# Side-chain swaps in a minibinder against a PadR family regulator

The target was a PadR family transcriptional regulator from Hominifimenecus microfluidus, and the binder was a helical miniprotein of 80 residues.

Target sequence: MANKELFTRSATEMIVLTVLAEQDMYAYQIGQEIKQRSHGLFSLSDGVLYSILYKLAKAGYVTEWTEESNRRIRVYYHLEPSGHEHYRNCLKEFYRAFSCLSEILPPEESMNEP

Starting binder sequence: SKKSKKSKKSAEDEDDEDLDAFLNKHLFQLFDKVFSQIMKLVEEYEKADPNSPEAKQIKKDLKILAIIFVGVLLAIIASQ

The two are predicted to dock like this:
């Protein structure tokens, strides 16, 4: 059922949604925020990032606009209300996956009891 | 230690096995690094004043790292 590609792709999309849910950002800023918050352990290639943003924009979850600043053209992204709802749904699936994994471990209460 | 080097089938067979091992090793290396970083930040969070800007930033970092961690872990499990 679960596919390695589906899990890694979903997690990557969730990370992008996480940062956009906090603040509007342009693409380079999104990549830097993710790299900084992961302490350098994870970074998105430009191709993957733009693919995710295009998919989210096409689904109506984000809107984009172009701004020129200092001889640079930047595309800013804004997470729409439907995108926030999509993000919350993704978090529910993420939580379900984590909860399933945690059931393999003993309950924390049993670790505090002799 | 030792002796799979001598089994010397075709170099292509050995390269294929090496590629599979490399890809699995890459996922496990990422898992190890992310797990270590999470544990370090959790320890720092427990020492910090929970109302401080430092603690707030640690929680923001942990949110990203937790998503990466679970995604990588599930990818490893799916590849088994």
């Amino acid at each position: 059922m679960a596919n390695k590609e589906l899990f890694t792709r979903s997690a990557t999309e969730m990370i992008v949604l996480t940062v956009l849910a906090e603040q509007d950002m342009y693409a380079y800023q999104i990549g830097q925020e993710i790299k900084q918050r992961s302490h350098g352990l994870f970074s998105l290639s430009d191709g993957v990032l733009y693919s995710i943003l295009y998919k989210l924009a096409k689904a109506g979850y984000v809107t984009e606009w172009t701004e020129e600043s200092n001889r640079r053209i930047r595309v800013y992204y804004h997470l729409e209300p439907s995108g926030h709802e999509h993000y919350r749904n993704c978090l529910k699936e993420f939580y379900r996956a984590f909860s399933c994994l945690s059931e393999i471990l003993p309950p924390e209460e049993s670790m505090n009891e002799p | 230690s030792k002796k799979s080097k001598k089994s010397k089938k075709s170099a292509e067979d050995e390269d294929d096995e090496d590629l599979d091992a490399f890809l699995n090793k890459h996922l496990f290396q990422l898992f190890d690094k992310v797990f270590s970083q999470i544990m370090k930040l959790v320890e720092e969070y427990e020492k910090a004043d929970p109302n401080s800007p430092e603690a707030k930033q640690i929680k923001k970092d942990l949110k990203i790292l937790a998503i990466i961690f679970v995604g990588v872990l599930l990818a490893i499990i799916a590849s088994q």

The site on the target was mostly helical. It included a hydrophobic surface formed by F7, A11, M14, I15, F94 and L101, with N3 and K4 toward one end and R37, S38 and the loop residues H39, L41 and F42 toward the other. Helix 3 of the starting binder lay along this surface, while helix 2 reached the loop.

Every effect on binding described here, like every structure, was computed rather than measured. Each trial applied one or more swaps to the template, meaning the best design up to that point.

## Helix 3 and its flanks

Trial 1 combined D20->F, K63->T, A66->R and L74->M, and the modelled interaction got stronger. On helix 2, D20 had made no lasting contact, whereas F20 lay against target E5. On helix 3, T63 only grazed target T18, where the lysine had rested, position 66 stayed out of contact, and M74 kept the leucine's partners, target F7, A97 and L101. Binder K60 lost a backbone hydrogen bond to target R37. The new aromatic contact may have helped, but no swap was tested alone. All four went into the template.

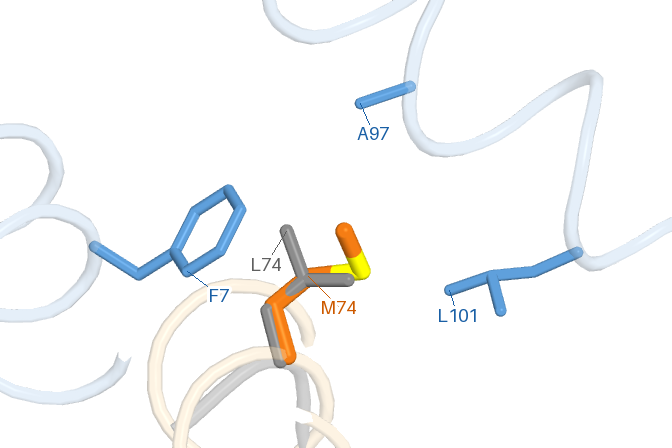
The L74->M swap beside target F7, A97 and L101, with the old side chain in gray, the new one in orange and target residues in blue. Throughout, dashed lines are the polar contacts of just the one model drawn; the discussion ignores those that don't recur across predictions.

In trial 2, K60->L weakened the modelled interaction. The lysine, on helix 3, had sat near the like charge of target R37, and leucine removed that repulsion while contacting target E22 and R37. The binder shifted, gaining a salt bridge from its D61 to target R37 but losing contacts with target N3, K4 and L41. A hydrophobic side chain may be a poor match for this charged edge. The template kept K60.

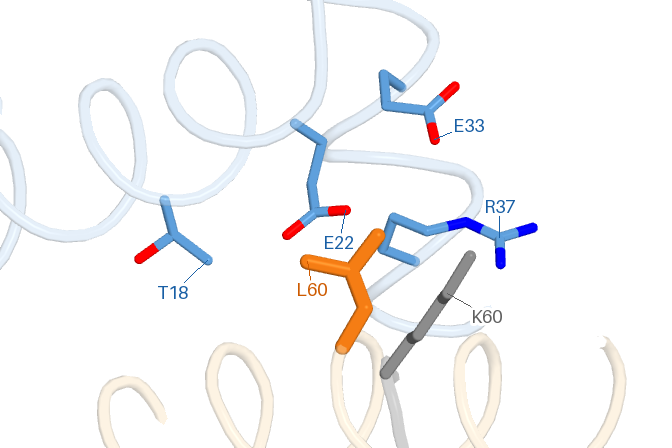
The K60->L swap with target T18, E22, E33 and R37.

Trial 3 made the single swap I68->L, and the modelled interaction became much stronger. Both side chains reached from helix 3 to target I15 and F42. Elsewhere, binder F20 gained target R9 and binder V34 lost target L41. These contacts hardly explain so large a gain. Leucine branches farther from the backbone and generally suits a helix better, so it may have settled more easily into the same space. L68 was carried forward.

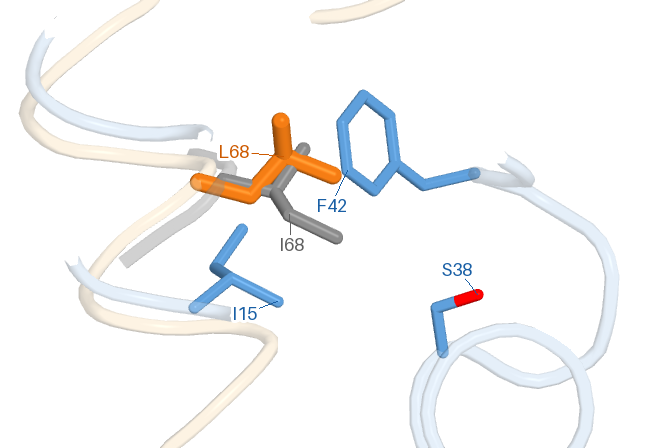
The I68->L swap with target I15, S38 and F42.

## The hydrophobic center and the H39 loop

With F20->W, Q37->N and G71->Y in trial 4, the modelled interaction got much weaker. The variant could not be placed reliably, so only the old contacts offered clues. F20 had lain against target E5, T8, R9, T12 and V48, and Q37 on helix 2 had hydrogen-bonded to target H39. G71 on helix 3 had skimmed target F7, T8, A11 and F94. A tyrosine there may have had no room, though the bulkier tryptophan or shorter asparagine could also have contributed. None was kept.

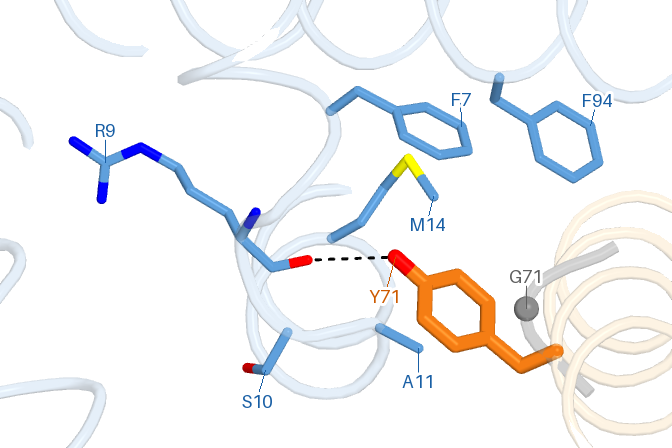
The G71->Y swap with target F7, R9, S10, A11, M14 and F94.

V70->P alone, in trial 5, left the modelled interaction far weaker. Valine had rested against the rings of target F94 and F98, and the variant had no dependable bound arrangement. Proline lacks the amide hydrogen that a helix needs, so it probably distorted helix 3 in the middle of its binding face. V70 stayed.

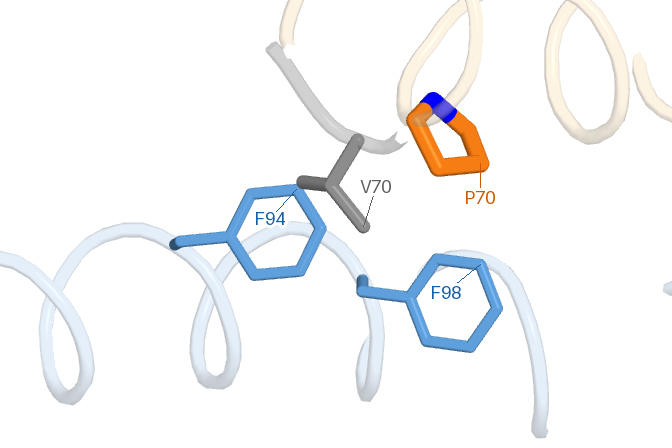
The V70->P swap with target F94 and F98.

Trial 6 tested I67->R, which greatly weakened the modelled interaction. The isoleucine on helix 3 had been surrounded by target A11, M14, I15, L91 and F94. With arginine, the binder's placement became uncertain, plausibly because this nonpolar pocket offered nothing to compensate a long, charged side chain. The swap was dropped.

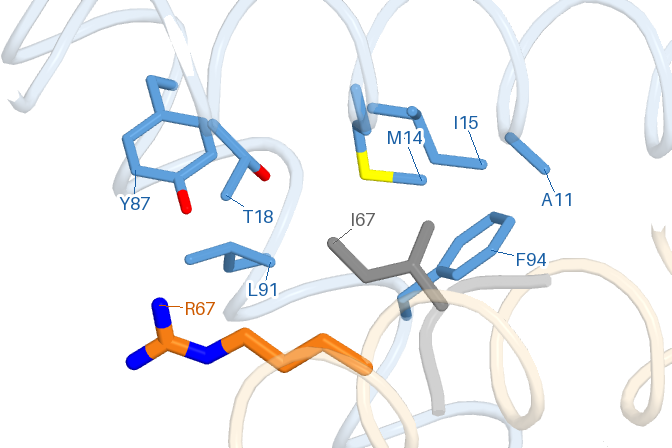
The I67->R variant laid onto the template's pose, with target residues including A11, M14, I15, L91 and F94.

Trial 7 brought together Q37->N, K60->Y and I77->Y, and the modelled interaction was much weaker. In the template, Q37 had hydrogen-bonded to target H39, K60 had lain by target E22 and R37, and I77 had met target L101. No trustworthy complex emerged for the variant. Asparagine may have been too short for the hydrogen bond, or either tyrosine too bulky. The template was unchanged.

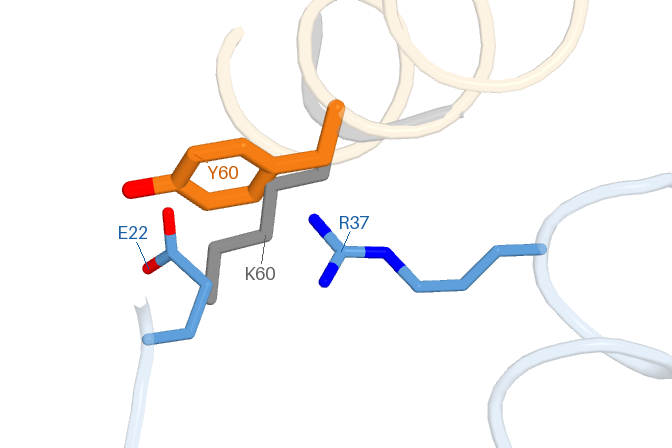
The K60->Y swap with target E22 and R37.

In trial 8, Q37->N, D61->H and V70->M also made the modelled interaction far weaker. Binder Q37 and D61 had both hydrogen-bonded to target H39, from helices 2 and 3 respectively, while V70 had met target F94 and F98. The new contacts could not be read with confidence. Changing both hydrogen-bond partners may have released the loop, although the methionine could not be ruled out. All three swaps were discarded.

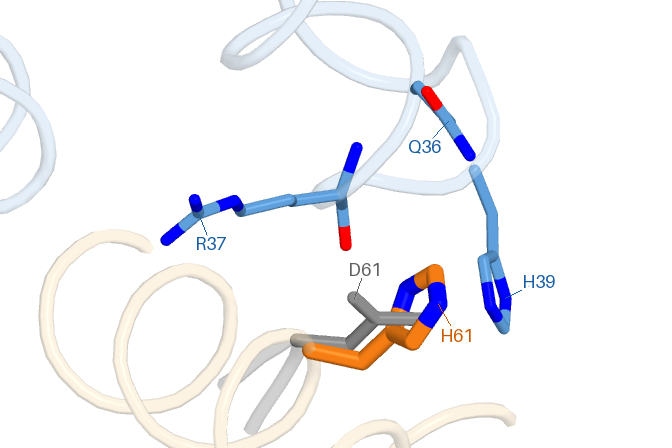
The D61->H swap with target Q36, R37 and H39.

## The target's N-terminal end

Trial 9 introduced A75->Y near the end of helix 3, and the modelled interaction stayed about the same. Tyrosine lay against target K4, as alanine had. The binder shifted, adding contacts with target T18, S38 and L41, while its L19, F20 and N24 lost target V48, R9 and K4 respectively. Gains and losses may have cancelled, and A75 was retained.

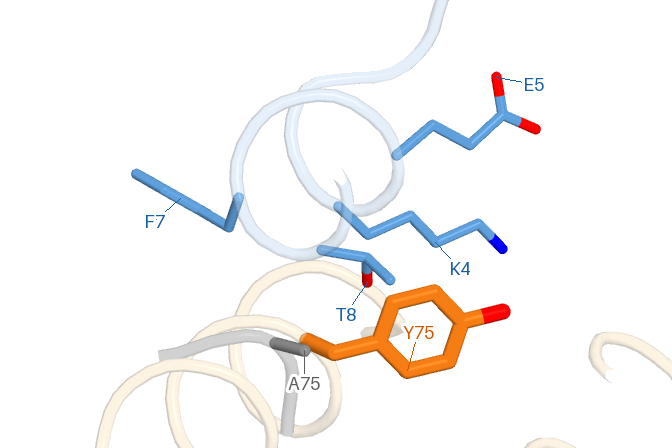
The A75->Y swap with target K4, E5, F7 and T8.

S10->E, F35->K and A78->M, in trial 10, strengthened the modelled interaction. Position 10 on helix 1 remained away from the target, and position 35 on helix 2 went from no contact to brushing target P106. A78 had met target N3, K4 and F7, while M78 met N3 and F7. The binder shifted so that its I64 reached target S38 and its F69 reached target L105, as its L19 and F20 lost contacts. Flexible methionine may have fitted well against the aromatic ring, but the credit could not be divided. This design became the template.

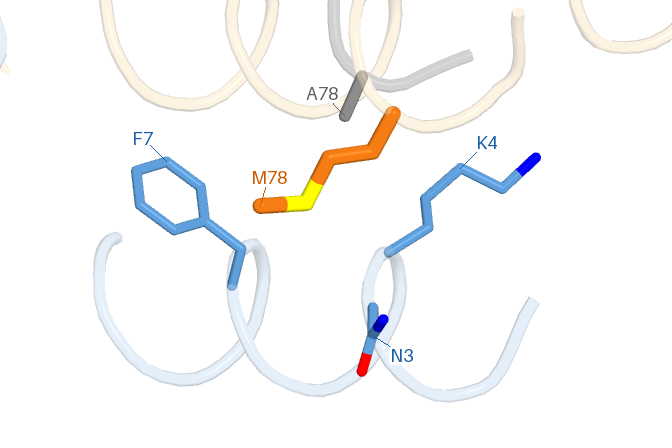
The A78->M swap with target N3, K4 and F7.

Trial 11 repeated A75->Y on the new template, leaving the modelled interaction essentially unchanged. Either side chain contacted target K4, which suggested that this edge had room for a ring but little to offer it. The alanine stayed.

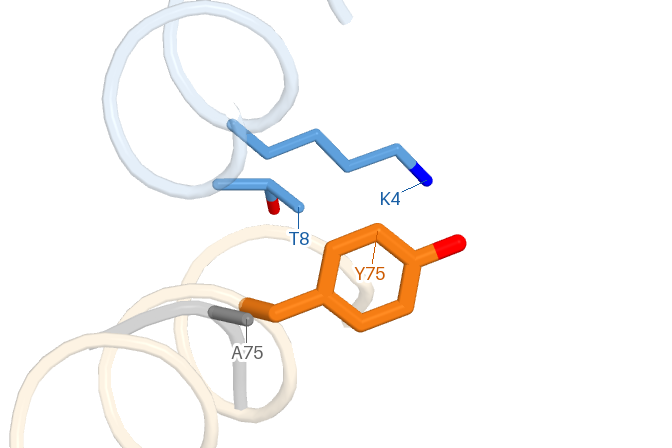
The A75->Y swap with target K4 and T8.

## Along the length of the binding face

Trial 12 combined D61->H, R66->I, A75->W and M78->H, and the modelled interaction weakened sharply. D61 had hydrogen-bonded to target H39, R66 had only grazed target S110, and A75 and M78 had covered target N3, K4 and F7. The variant found no reliable position. D61->H had also been part of trial 8, which cast suspicion on losing the aspartate without isolating it. Nothing was carried forward.

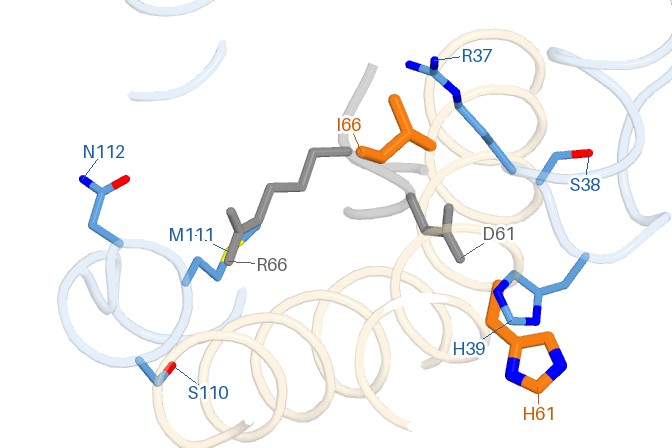
The R66->I and D61->H swaps, with the variant laid onto the template's pose, near target residues including R37, H39 and S110.

After L30->F, L41->S, I67->P and S79->T in trial 13, the modelled interaction was far weaker. Binder L30 and S79 had made only glancing contacts, binder L41 had leaned on target H39, and I67 had filled the pocket of target A11, M14, I15 and F94. The variant's binding geometry was unresolved. Proline seemed the likeliest cause, since it would both underfill that pocket and disturb helix 3. The template stood.

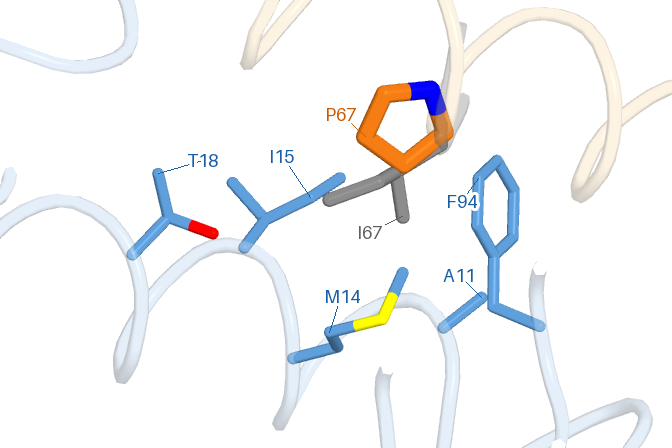
The I67->P swap with target A11, M14, I15, T18 and F94.

Trial 14 applied L27->A, I64->A, F69->V and M78->I, giving a much weaker modelled interaction. The binder adopted a different pose. I64 had been wedged among target I15, T18, R37 and S38, but A64 merely brushed target L101. Positions 69 and 78 exchanged their partners for faint contacts elsewhere, and position 27 lost its light touch on target K4. Removing so much hydrophobic bulk probably cost the binder its fit, and the swaps were set aside.

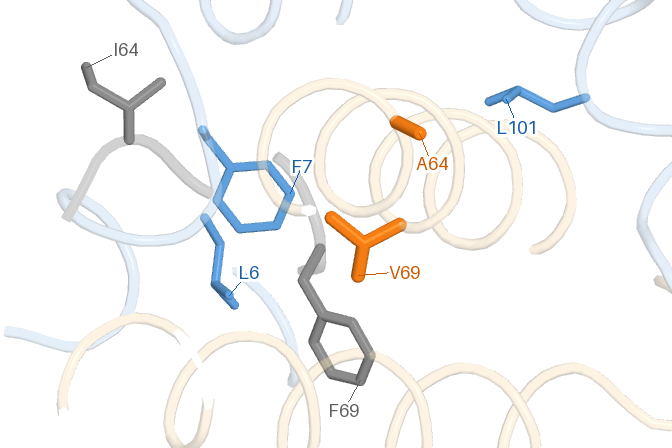
The I64->A and F69->V swaps, with the old binder laid onto the new pose, near target L6, F7 and L101.

In trial 15, Q37->L, V70->P and A75->Y greatly weakened the modelled interaction. No credible complex was predicted. Proline at 70, facing target F94 and F98, had done this alone before, whereas tyrosine beside target K4 had been neutral. The proline was therefore probably sufficient, although leucine at 37 also could not keep the side-chain hydrogen bond to target H39. The template was retained.

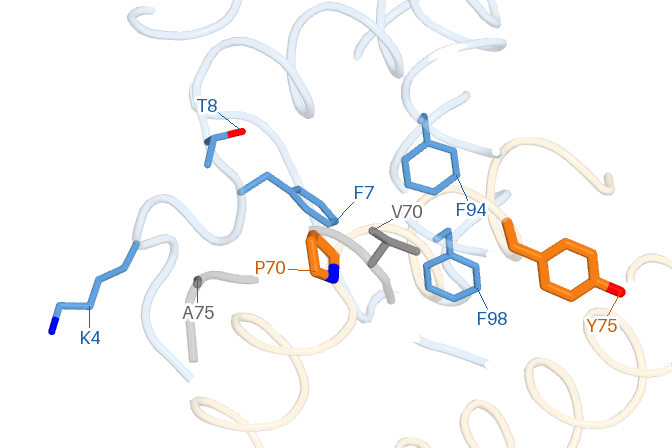
The V70->P and A75->Y swaps with target K4, F7, T8, F94 and F98.

## The binder's loop

Trial 16 made the swap D15->G, and the modelled interaction held about steady. The position lay in the loop between helices 1 and 2, where neither residue made lasting contact with the target. That probably explained why removing a charge mattered little. D15 remained.

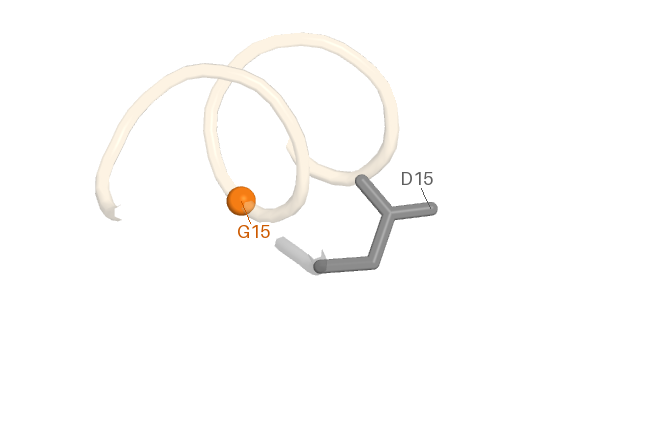
The D15->G swap, with the old binder laid onto the new pose and no target residue near enough to draw.

## Around target F94 and F98

R66->Y, I67->L and F69->Y made up trial 17, in which the modelled interaction got much weaker. L67 kept target M14, I15 and F94 but lost A11. Neither tyrosine held a contact, so position 69 gave up target L105 and position 66 its slight touch on target S110. The binder shifted, breaking a salt bridge from its K60 to target E22 and separating its I64 from target S38. The isoleucine-to-leucine change that had helped at 68 may have fitted poorly at 67, but the tyrosines confounded the comparison. None of the swaps was adopted.

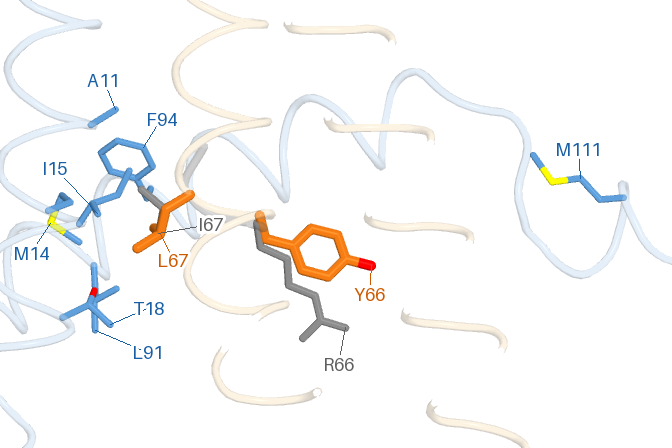
The I67->L and R66->Y swaps with target residues including A11, M14, I15, F94 and M111.

Trial 18 tested V70->E, and the modelled interaction became far weaker. Glutamate still lay against target F94 and F98, but presumably paid heavily for burying its charge between nonpolar rings. Binder K60 also lost its salt bridge to target E22, and binder F69 lost target L105. A new hydrogen bond from binder N24 to target K4 and a contact from binder I77 to target L101 did not compensate. Valine was kept.

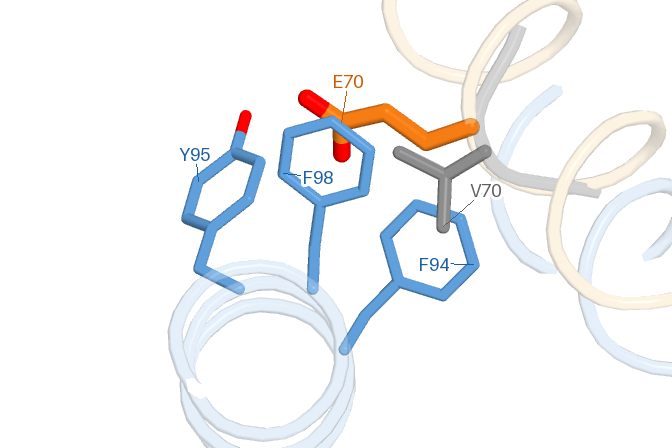
The V70->E swap with target F94, Y95 and F98.

With L68->I, V70->I and L73->Y in trial 19, the modelled interaction was about as strong as before. Each position kept its partners and reached further: I68 added target I15 to F42, I70 added target Y95 to F94 and F98, and Y73 added target F98 to L101. Binder I64 and F69 lost target S38 and L105. Because leucine had been strongly preferred at 68, the larger residues at 70 and 73 may have offset the reversion, though this was not tested separately. The template did not change.

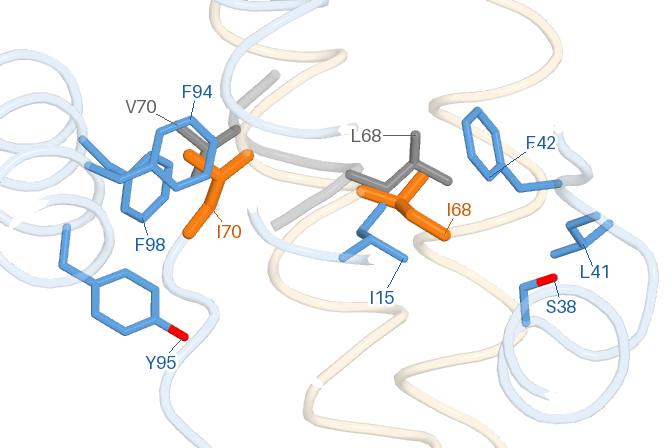
The V70->I and L68->I swaps with target residues including I15, F42, F94, Y95 and F98.

## The whole interface

The best design was the one from trial 10, with a modelled interaction much stronger than that of the start. It carried S10->E, D20->F, F35->K, K63->T, A66->R, I68->L, L74->M and A78->M.

Final binder sequence: SKKSKKSKKEAEDEDDEDLFAFLNKHLFQLFDKVKSQIMKLVEEYEKADPNSPEAKQIKKDLTILRILFVGVLMAIIMSQ

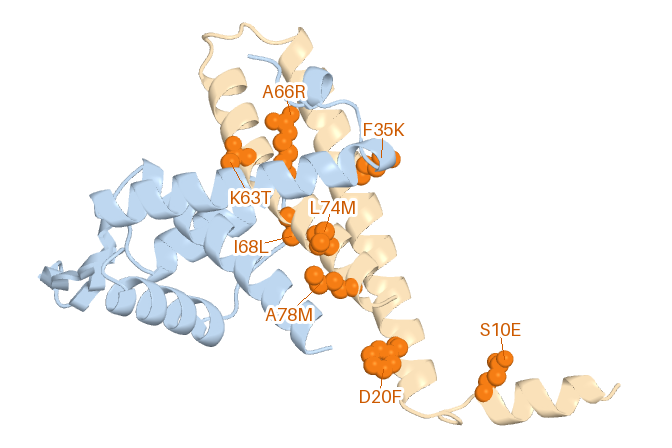
The final complex, with the target in pale blue, the binder in pale orange and side chains that differ from the start as orange spheres.

The predictions favored an unbroken helix 3 with a closely fitted hydrophobic face. Binder I64 sat by target I15 and T18, I67 filled the pocket of target A11, M14, I15 and F94, and a nonpolar residue at 70 met target F94 and F98. Leucine at 68, against target F42, was the only gain traced to a single swap. Binder F69, L73, M74 and M78 extended this face to target L105, L101, F7 and N3, although the methionines were favored only as parts of combinations.

At the polar end, the favored designs kept binder Q37 and D61 as hydrogen-bond partners for target H39, and a lysine at 60 within reach of target E22. Binder positions 15 and 75 accepted glycine and tyrosine respectively, without benefit. The predictions argued most directly against proline in the middle of helix 3, arginine at 67, glutamate at 70 and leucine at 60. On the less certain evidence of combined swaps, they also favored leaving position 71 small and preserving hydrophobic bulk at 64 and 69.